The target is a bacterial HicB family antitoxin from a type II toxin-antitoxin system, with the sequence: MRYKYTAKYTKIPSGYMGQIIEWQEVITEGKSLRECRFLLEDALNEMILAYQQQGKTIPLNDEDIIETLSIEVA

The starting binder is an antibody Fv, with the sequence: VH: DVQLVESGGGLVQPGGSRKLSCAASGFTSSIRHMHWVRQAPEMGLEWVAYISYDGSDKYYGDTVKGRFTISRDNPKNTLFLQMTSLRSEDTAMYYCARNYSVSVGRFGGMGYWGQGTSVTVSS VL: NIMLTQSPSSLAVSAGERVTMSCKSTQSLFHKDFNLNLLAWYQQKPGQSPKLLIYWASFQASGVPDRFTGSGSGTDFTLTINSVQPEDLAVYYCHQSYDLHTFGGGTKLEIK

Backbone model:
């Protein structure tokens, strides 16, 4: 079963904080972006499995499209 | 099916040494931060030590710093606590614990606990 | 060193009653970079290992009944059990992870 989520990474003094936008309870940290991403994916997978075992509704992406626009202003 | 099983406890004389083990299953231990926590008879919980998922960071409680060493063998999914210079006040049930997956690194809750192994320091 | 003071040290209530217990920290547990209060609550039933109930002051751990809620921020935190059940007989500990780790002294809950 495949689930799609949006991760946000924020630079912090100790490295990076990672959070799942659709499931804000899923947060982790790492000393590098690669480490933070690795740990966030693991936390997300464990939460999905835990909610499935309990029959809880898993928060899902609602098919939102997120886009970064780059604009140059004169 | 996360399981943590401690072993290596028992009776030891003051000044002696002992190495505790914690066997992990149901998850890949190399992706989880781990702790040792102890509980003296009829007392509360006392945090003993922390080790990061890859072993790069280690921290100790003030009462054991310099005497205890935490380590891990990730290929074998095993956590260790090497105790030296043992004192009567080290008598306790020793638990290994794993961070809850949504915890923020070393700043999170301990989501999974073993059954404990008892250490008694007595002459 | 951050110290945690739990109150009351013990209490007894009837099944179905609402229970609150307090954990107070000598320093703020709010971490500004994460925007989180780094406090957790554990339940330890007689003869058992501790079980995580609440993390980050108010987030319920997986598998924990909805009747357990955490609240508070900074230095003052509360665990609430909305309708106490007989199986809730336990000692409840708070735990800070802001600077290393410290547990409170515990609150023993008995059911009349």
């Amino acid at each position: 079963m495949r689930y799609k989520y949006t991760a946000k990474y924020t630079k912090i003094p100790s490295g990076y904080m990672g959070q799942i936008i659709e499931w804000q309870e899923v947060i982790t940290e790492g000393k590098s972006l690669r480490e933070c991403r690795f740990l966030l994916e693991d936390a997300l997978n464990e939460m999905i499995l835990a909610y499935q075992q309990q029959g809880k509704t898993i928060p899902l992406n609602d098919e939102d499209i997120i886009e970064t626009l780059s604009i140059e202003v004169a | 099916d996360v399981q943590l099983v401690e072993s290596g406890g028992g009776l030891v004389q003051p000044g002696g040494s002992r190495k505790l083990s914690c066997a992990a299953s149901g998850f890949t231990s190399s992706i989880r931060h781990m702790h040792w926590v102890r509980q003296a008879p009829e007392m509360g919980l006392e945090w003993v030590a922390y080790i990061s998922y890859d072993g790069s960071d280690k921290y100790y409680g003030d009462t054991v710093k310099g005497r205890f060493t935490i380590s891990r063998d990730n290929p074998k999914n095993t956590l260790f606590l090497q105790m030296t210079s043992l004192r009567s006040e080290d008598t306790a049930m020793y638990y290994c614990a794993r961070n809850y997956s949504v915890s923020v690194g070393r700043f999170g809750g301990m989501g999974y606990w073993g059954q404990g192994t008892s250490v008694t320091v007595s002459s | 060193n951050i110290m945690l003071t739990q109150s009351p040290s013990s209490l007894a209530v009837s099944a179905g009653e609402r229970v609150t217990m307090s954990c107070k920290s000598t320093q703020s547990l709010f971490h500004k970079d994460f925007n989180l209060n780094l406090l957790a609550w554990y339940q330890q039933k007689p003869g058992q290992s501790p079980k995580l109930l609440i993390y980050w002051a108010s987030f319920q751990a997986s598998g924990v009944p909805d009747r357990f809620t955490g609240s508070g921020s900074g230095t003052d935190f509360t665990l609430t059990i909305n309708s106490v059940q007989p199986e809730d007989l336990a000692v409840y500990y708070c735990h800070q992870s802001y600077d290393l780790h410290t547990f409170g002294g515990g609150t023993k809950l008995e059911i009349k």

The site spans a helical face bearing Glu35, Phe38, Leu39, Asp42, Glu46, Met47 and Gln54, a strand from Ile27 to Glu29, and neighbouring loops. At the outset, the heavy chain covers most of the helical face, while CDR-H3 and the light chain share the strand. Binder residues carry the prefix H: or L:, target residues carry none, and numbering is sequential along each chain. All structures and outcomes here are computed, not measured in an assay.

When H:S101P/H:V104L is introduced into the starting design in the first round, predicted binding improves. In CDR-H3, H:Pro101 gives up the serine's hydrogen bond to Glu46 but rests against both Glu46 and Met47, while H:Leu104 adds Thr28 to the valine's contacts with Ile27 and Glu29. Nearby, H:Tyr53 gains Phe38 and H:Tyr100 gains Met47, as H:Ile31 and H:Phe107 lose their contacts. Fuller nonpolar packing may explain the gain, though neither swap is isolated. The pair is kept, giving the working design.

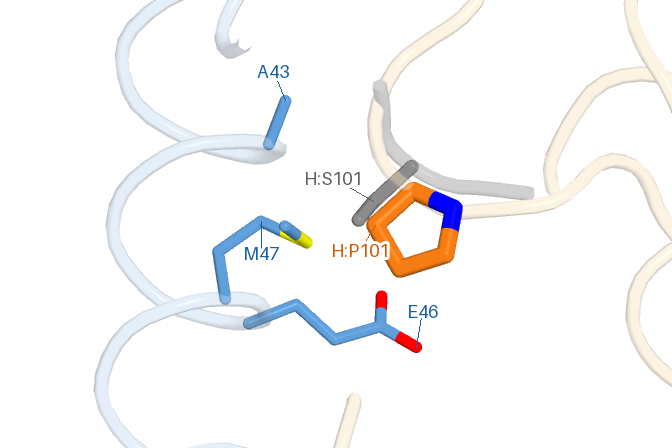
H:S101P beside Ala43, Glu46 and Met47, with the old side chain in gray, the new one in orange and target residues in blue. These views use one predicted model apiece and draw its polar contacts as dashes; the discussion ignores those that don't recur across predictions.

The second round, H:Y53M/L:D33L/L:F34V, yields a binder predicted to be far looser than the working design. Beforehand, H:Tyr53 in CDR-H2 hydrogen-bonds to Glu35 and lies against Phe38 and Leu39. In CDR-L1, L:Asp33 meets Ile12 and Pro13, and L:Phe34 meets Ile12, Met17 and Glu29. The variant cannot be placed reliably on the target, so the cost of removing the aromatic rings is only an inference. The swaps are discarded.

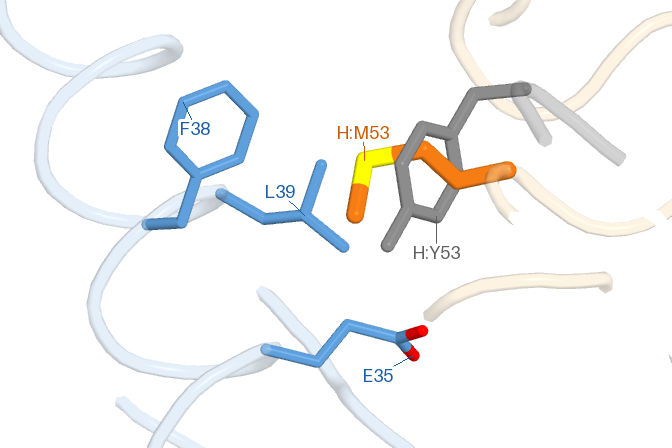
H:Y53M with Glu35, Phe38 and Leu39.

It is H:I31A/H:R32K/H:V102T that the third round examines, and computed binding improves. In CDR-H1, H:Ala31 settles against Phe38 and Asp42, where isoleucine had no stable contact, and H:Lys32 forms salt bridges with Asp42 and Glu46, whereas arginine by then reached only Asp42. H:Thr102 retains the valine's contact with Met47 and hydrogen-bonds to the backbone of Glu25 and Ile27. A hydroxyl on a similarly sized side chain plausibly suits this exposed backbone, but the credit belongs to the set, which is carried forward.

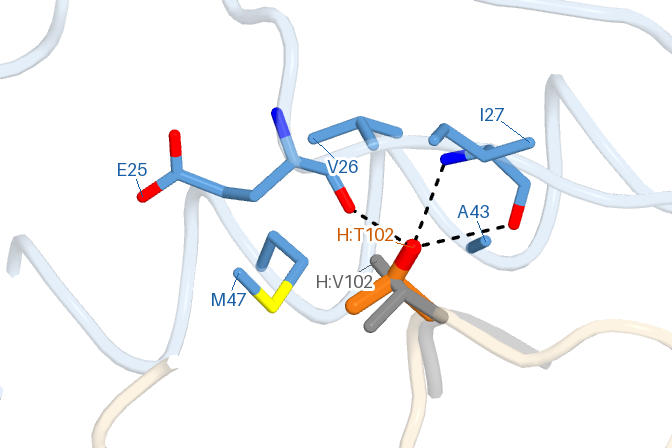
H:V102T with Glu25, Val26, Ile27 and Met47.

Under L:S62Y, in the fourth round, interaction with the target is expected to be favoured. The serine in CDR-L2 hydrogen-bonds to Gln54; tyrosine instead lies across Ala50, Tyr51 and Gln54. Covering this stretch of helix with a broad ring appears to be worth more than the lost bond, and the swap joins the working design.

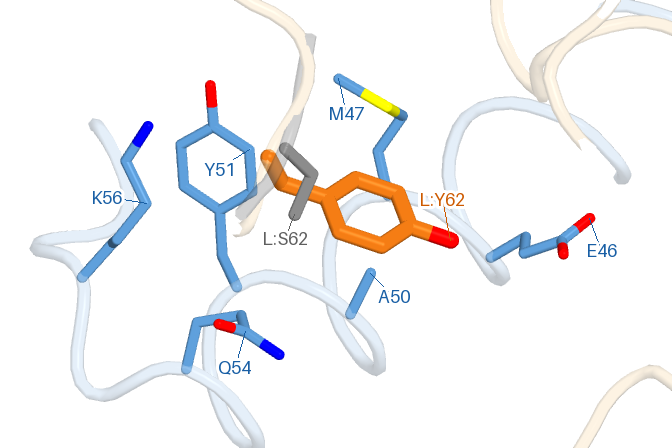
L:S62Y with Ala50, Tyr51 and Gln54.

When L:F59L is introduced in the fifth round, predicted binding is essentially unchanged. Either side chain at this CDR-L2 position rests against Glu25, suggesting that the contact does not require a ring. The working design keeps L:Phe59.

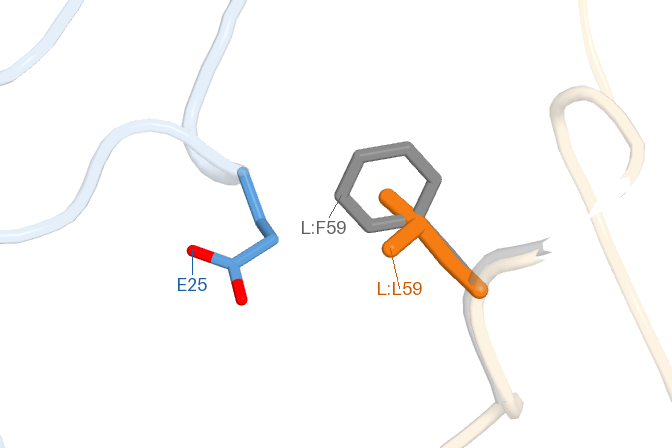
L:F59L beside Glu25.

The sixth round, H:Y53L/L:Y62R, gives a binder modelled as much looser than the working design. H:Leu53 still touches Glu35 and Leu39 but loses Phe38 and the hydrogen bond to Glu35, and L:Arg62 keeps Ala50 but leaves Tyr51 and Gln54. A hydrogen bond gained between H:Tyr112 and Glu46 does not compensate. Thinner packing at both ends of the helical face is the likely cause, and both tyrosines stay.

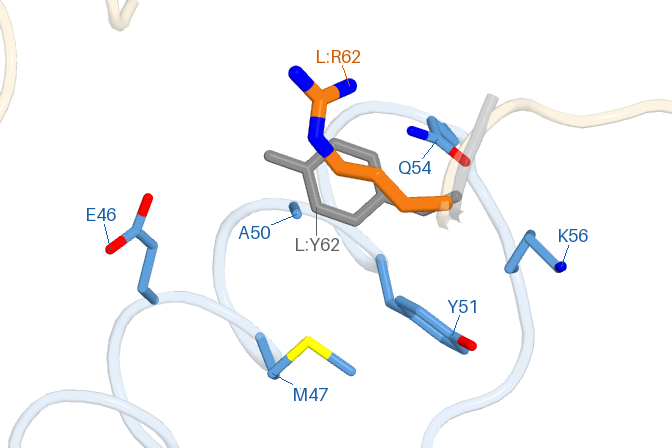
L:Y62R with Ala50, Tyr51 and Gln54.

The seventh round concerns H:P101T/L:D33Y, and predicted binding worsens. H:Thr101 meets Glu46 and Met47 as proline does, and L:Tyr33 meets Ile12 and Pro13 as aspartate does, so the direct contacts explain little. H:Tyr100 does lose Met47, which may mean that proline helps to shape CDR-H3. Neither swap is retained.

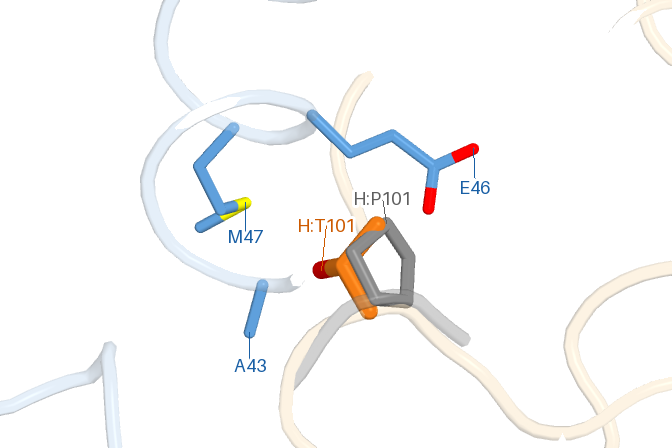
H:P101T with Ala43, Glu46 and Met47.

Under H:H33I/L:D33L/L:F59Y, in the eighth round, the interaction is predicted to be disfavoured. H:His33 in CDR-H1 only grazes Leu39, and isoleucine makes no lasting contact. L:Leu33 keeps Pro13 but loses Ile12, while L:Tyr59 preserves the contact with Glu25. These small losses may outweigh a new salt bridge from H:Arg106 to Glu29, but no one swap can be blamed. The working design stands.

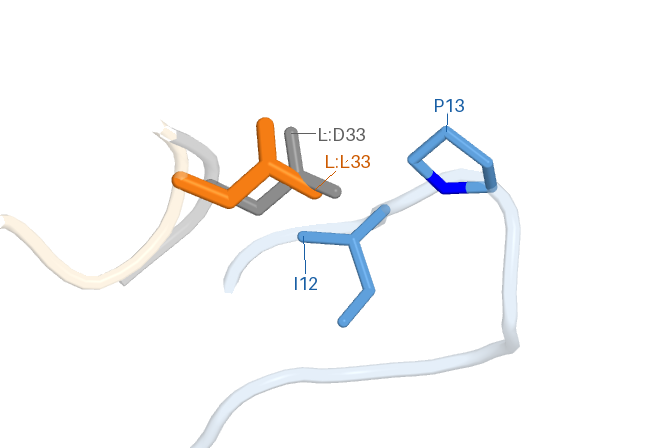
L:D33L beside Ile12 and Pro13.

When H:Y53R/H:R98K/H:L104K is introduced in the ninth round, computed binding is greatly weakened. H:Arg53 retains only Phe38 among the tyrosine's partners, and H:Ala31 loses Phe38 and Asp42. H:Lys98 in CDR-H3 preserves the arginine's salt bridge to Glu46. H:Lys104 leaves Ile27, touching Thr28 and Ala43 and pairing with Asp42 and Glu46. Even on this acidic helix, added salt bridges apparently cannot replace the lost packing and hydrogen bond, and the variant is set aside.

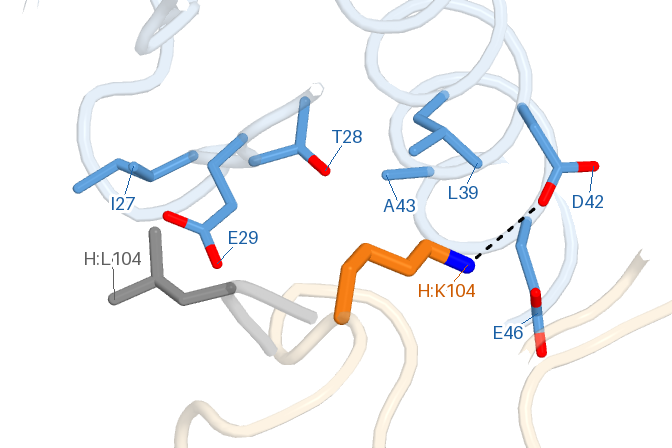
H:L104K with Ile27, Thr28, Asp42, Ala43 and Glu46.

The tenth round, H:S30R, produces a binder expected to be on par with the working design. The CDR-H1 serine has no stable contact, whereas arginine reaches Phe38 and forms a salt bridge with Asp42. H:Ala31 loses those same partners, so one residue seems merely to stand in for its neighbour. H:Ser30 remains.

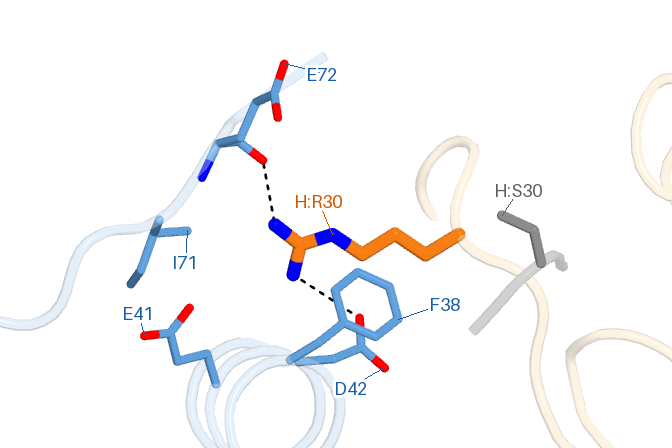
H:S30R near Phe38 and Asp42, with the old binder laid onto the new pose.

It is H:D54G that the eleventh round examines, and predicted binding holds. The CDR-H2 aspartate sits close to the similarly charged Glu35; glycine removes that pairing and makes no steady contact of its own. The repulsion may be weak, or its relief offset by a more flexible loop. The swap is not adopted.

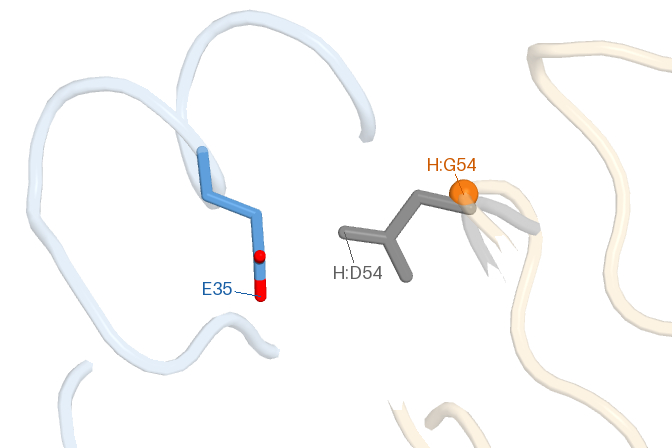
H:D54G beside Glu35.

Under H:R98W, in the twelfth round, the modelled interaction is largely unaffected. Tryptophan forfeits the salt bridge to Glu46 without finding a stable partner, and H:Lys32 loses its bridge to Asp42. Meanwhile H:Tyr112 hydrogen-bonds to Glu46 and H:Thr28 meets Leu49, which may balance the losses. The working design keeps H:Arg98.

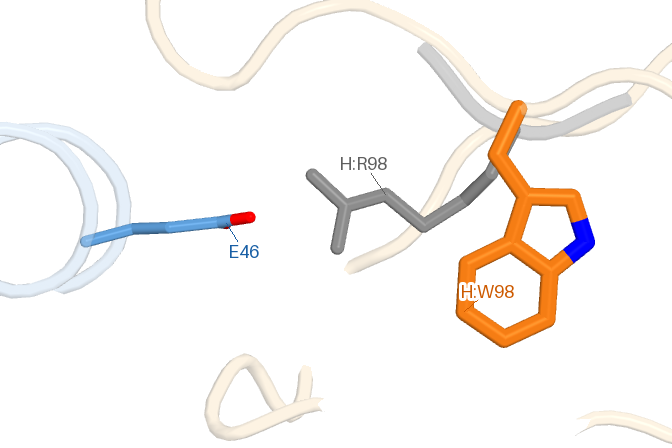
H:R98W beside Glu46.

When H:P101E is introduced in the thirteenth round, predicted binding is weakened. Glutamate still lies against Glu46 and Met47, but brings a negative charge close to Glu46. Repulsion, perhaps together with the loss of proline's rigidity, probably outweighs a new backbone hydrogen bond between H:Ser103 and Thr28. Proline stays.

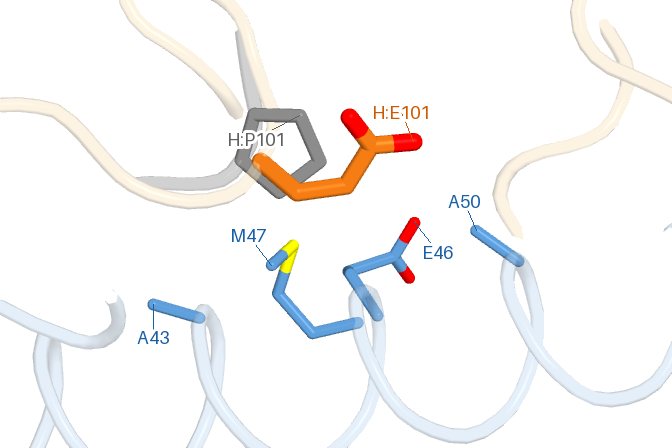
H:P101E with Ala43, Glu46, Met47 and Ala50.

The fourteenth round, L:D33Y/L:Q60R/L:Y62S, leaves a binder computed to be looser than the working design. L:Tyr33 touches Pro13 but not Ile12, and neither L:Gln60 nor L:Arg60 in CDR-L2 engages the target steadily. L:Ser62 only brushes the patch of Ala50, Tyr51 and Gln54 that tyrosine covers. Given the fourth round, this reversion probably contributes to the decline. None of the swaps is kept.

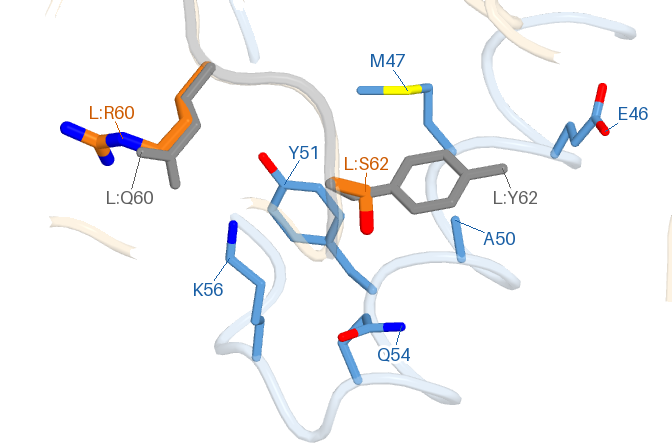
L:Y62S and L:Q60R with Ala50, Tyr51 and Gln54.

The fifteenth round concerns H:Y53P/L:D33F/L:Y55W, and predicted binding worsens. H:Pro53 loses Glu35 and Phe38 and scarcely reaches Leu39, while L:Phe33 keeps Pro13 but not Ile12. In the framework, L:Trp55 rests against Glu25, which tyrosine only skims, but this seems too little to offset the losses. The variant is dropped.

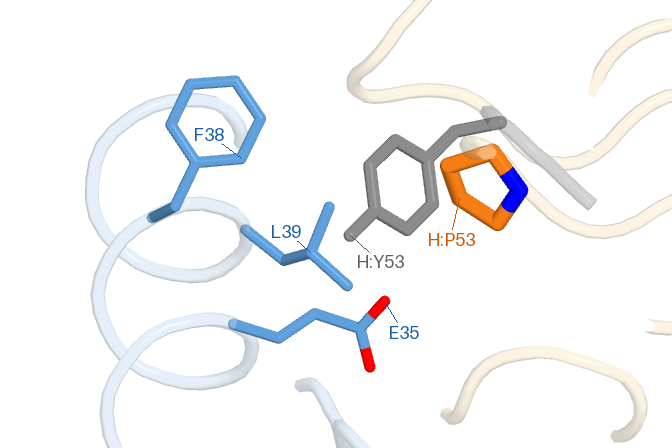
H:Y53P with Glu35, Phe38 and Leu39.

The best design overall is therefore the one reached in the fourth round, carrying H:I31A/H:R32K/H:S101P/H:V102T/H:V104L/L:S62Y. It is predicted to bind far better than the start, with a confidently modelled interface, and its sequence is: VH: DVQLVESGGGLVQPGGSRKLSCAASGFTSSAKHMHWVRQAPEMGLEWVAYISYDGSDKYYGDTVKGRFTISRDNPKNTLFLQMTSLRSEDTAMYYCARNYPTSLGRFGGMGYWGQGTSVTVSS VL: NIMLTQSPSSLAVSAGERVTMSCKSTQSLFHKDFNLNLLAWYQQKPGQSPKLLIYWASFQAYGVPDRFTGSGSGTDFTLTINSVQPEDLAVYYCHQSYDLHTFGGGTKLEIK

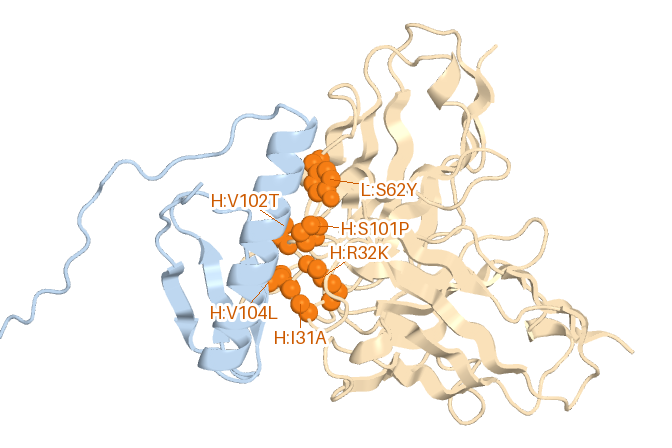
The whole final complex, with the target in pale blue, the binder in pale orange and the side chains that differ from the start as orange spheres.

Taken together, the predictions favour an aromatic ring at each end of the helical face. The clearest case is L:Tyr62, over Ala50, Tyr51 and Gln54, whose benefit is seen in isolation. H:Tyr53 covers Glu35, Phe38 and Leu39, and every variant replacing it fares worse, although always alongside other swaps. Between them, the favoured CDR-H3 combines rigid H:Pro101 against Glu46 and Met47, small polar H:Thr102 at the backbone of Glu25 and Ile27, and nonpolar H:Leu104 on the strand. CDR-H1 supplies compact H:Ala31 and positively charged H:Lys32, the latter facing Asp42 and Glu46. These heavy-chain gains are established only as groups.

The predictions argue against a negative charge at H:101 and against trading packing for extra salt bridges. More tentatively, they favour keeping L:Asp33 and L:Phe34 beside Ile12, since these are replaced only in combinations that fare worse. Leucine at L:59, arginine at H:30, glycine at H:54 and tryptophan at H:98 are each tolerated, but offer no predicted advantage.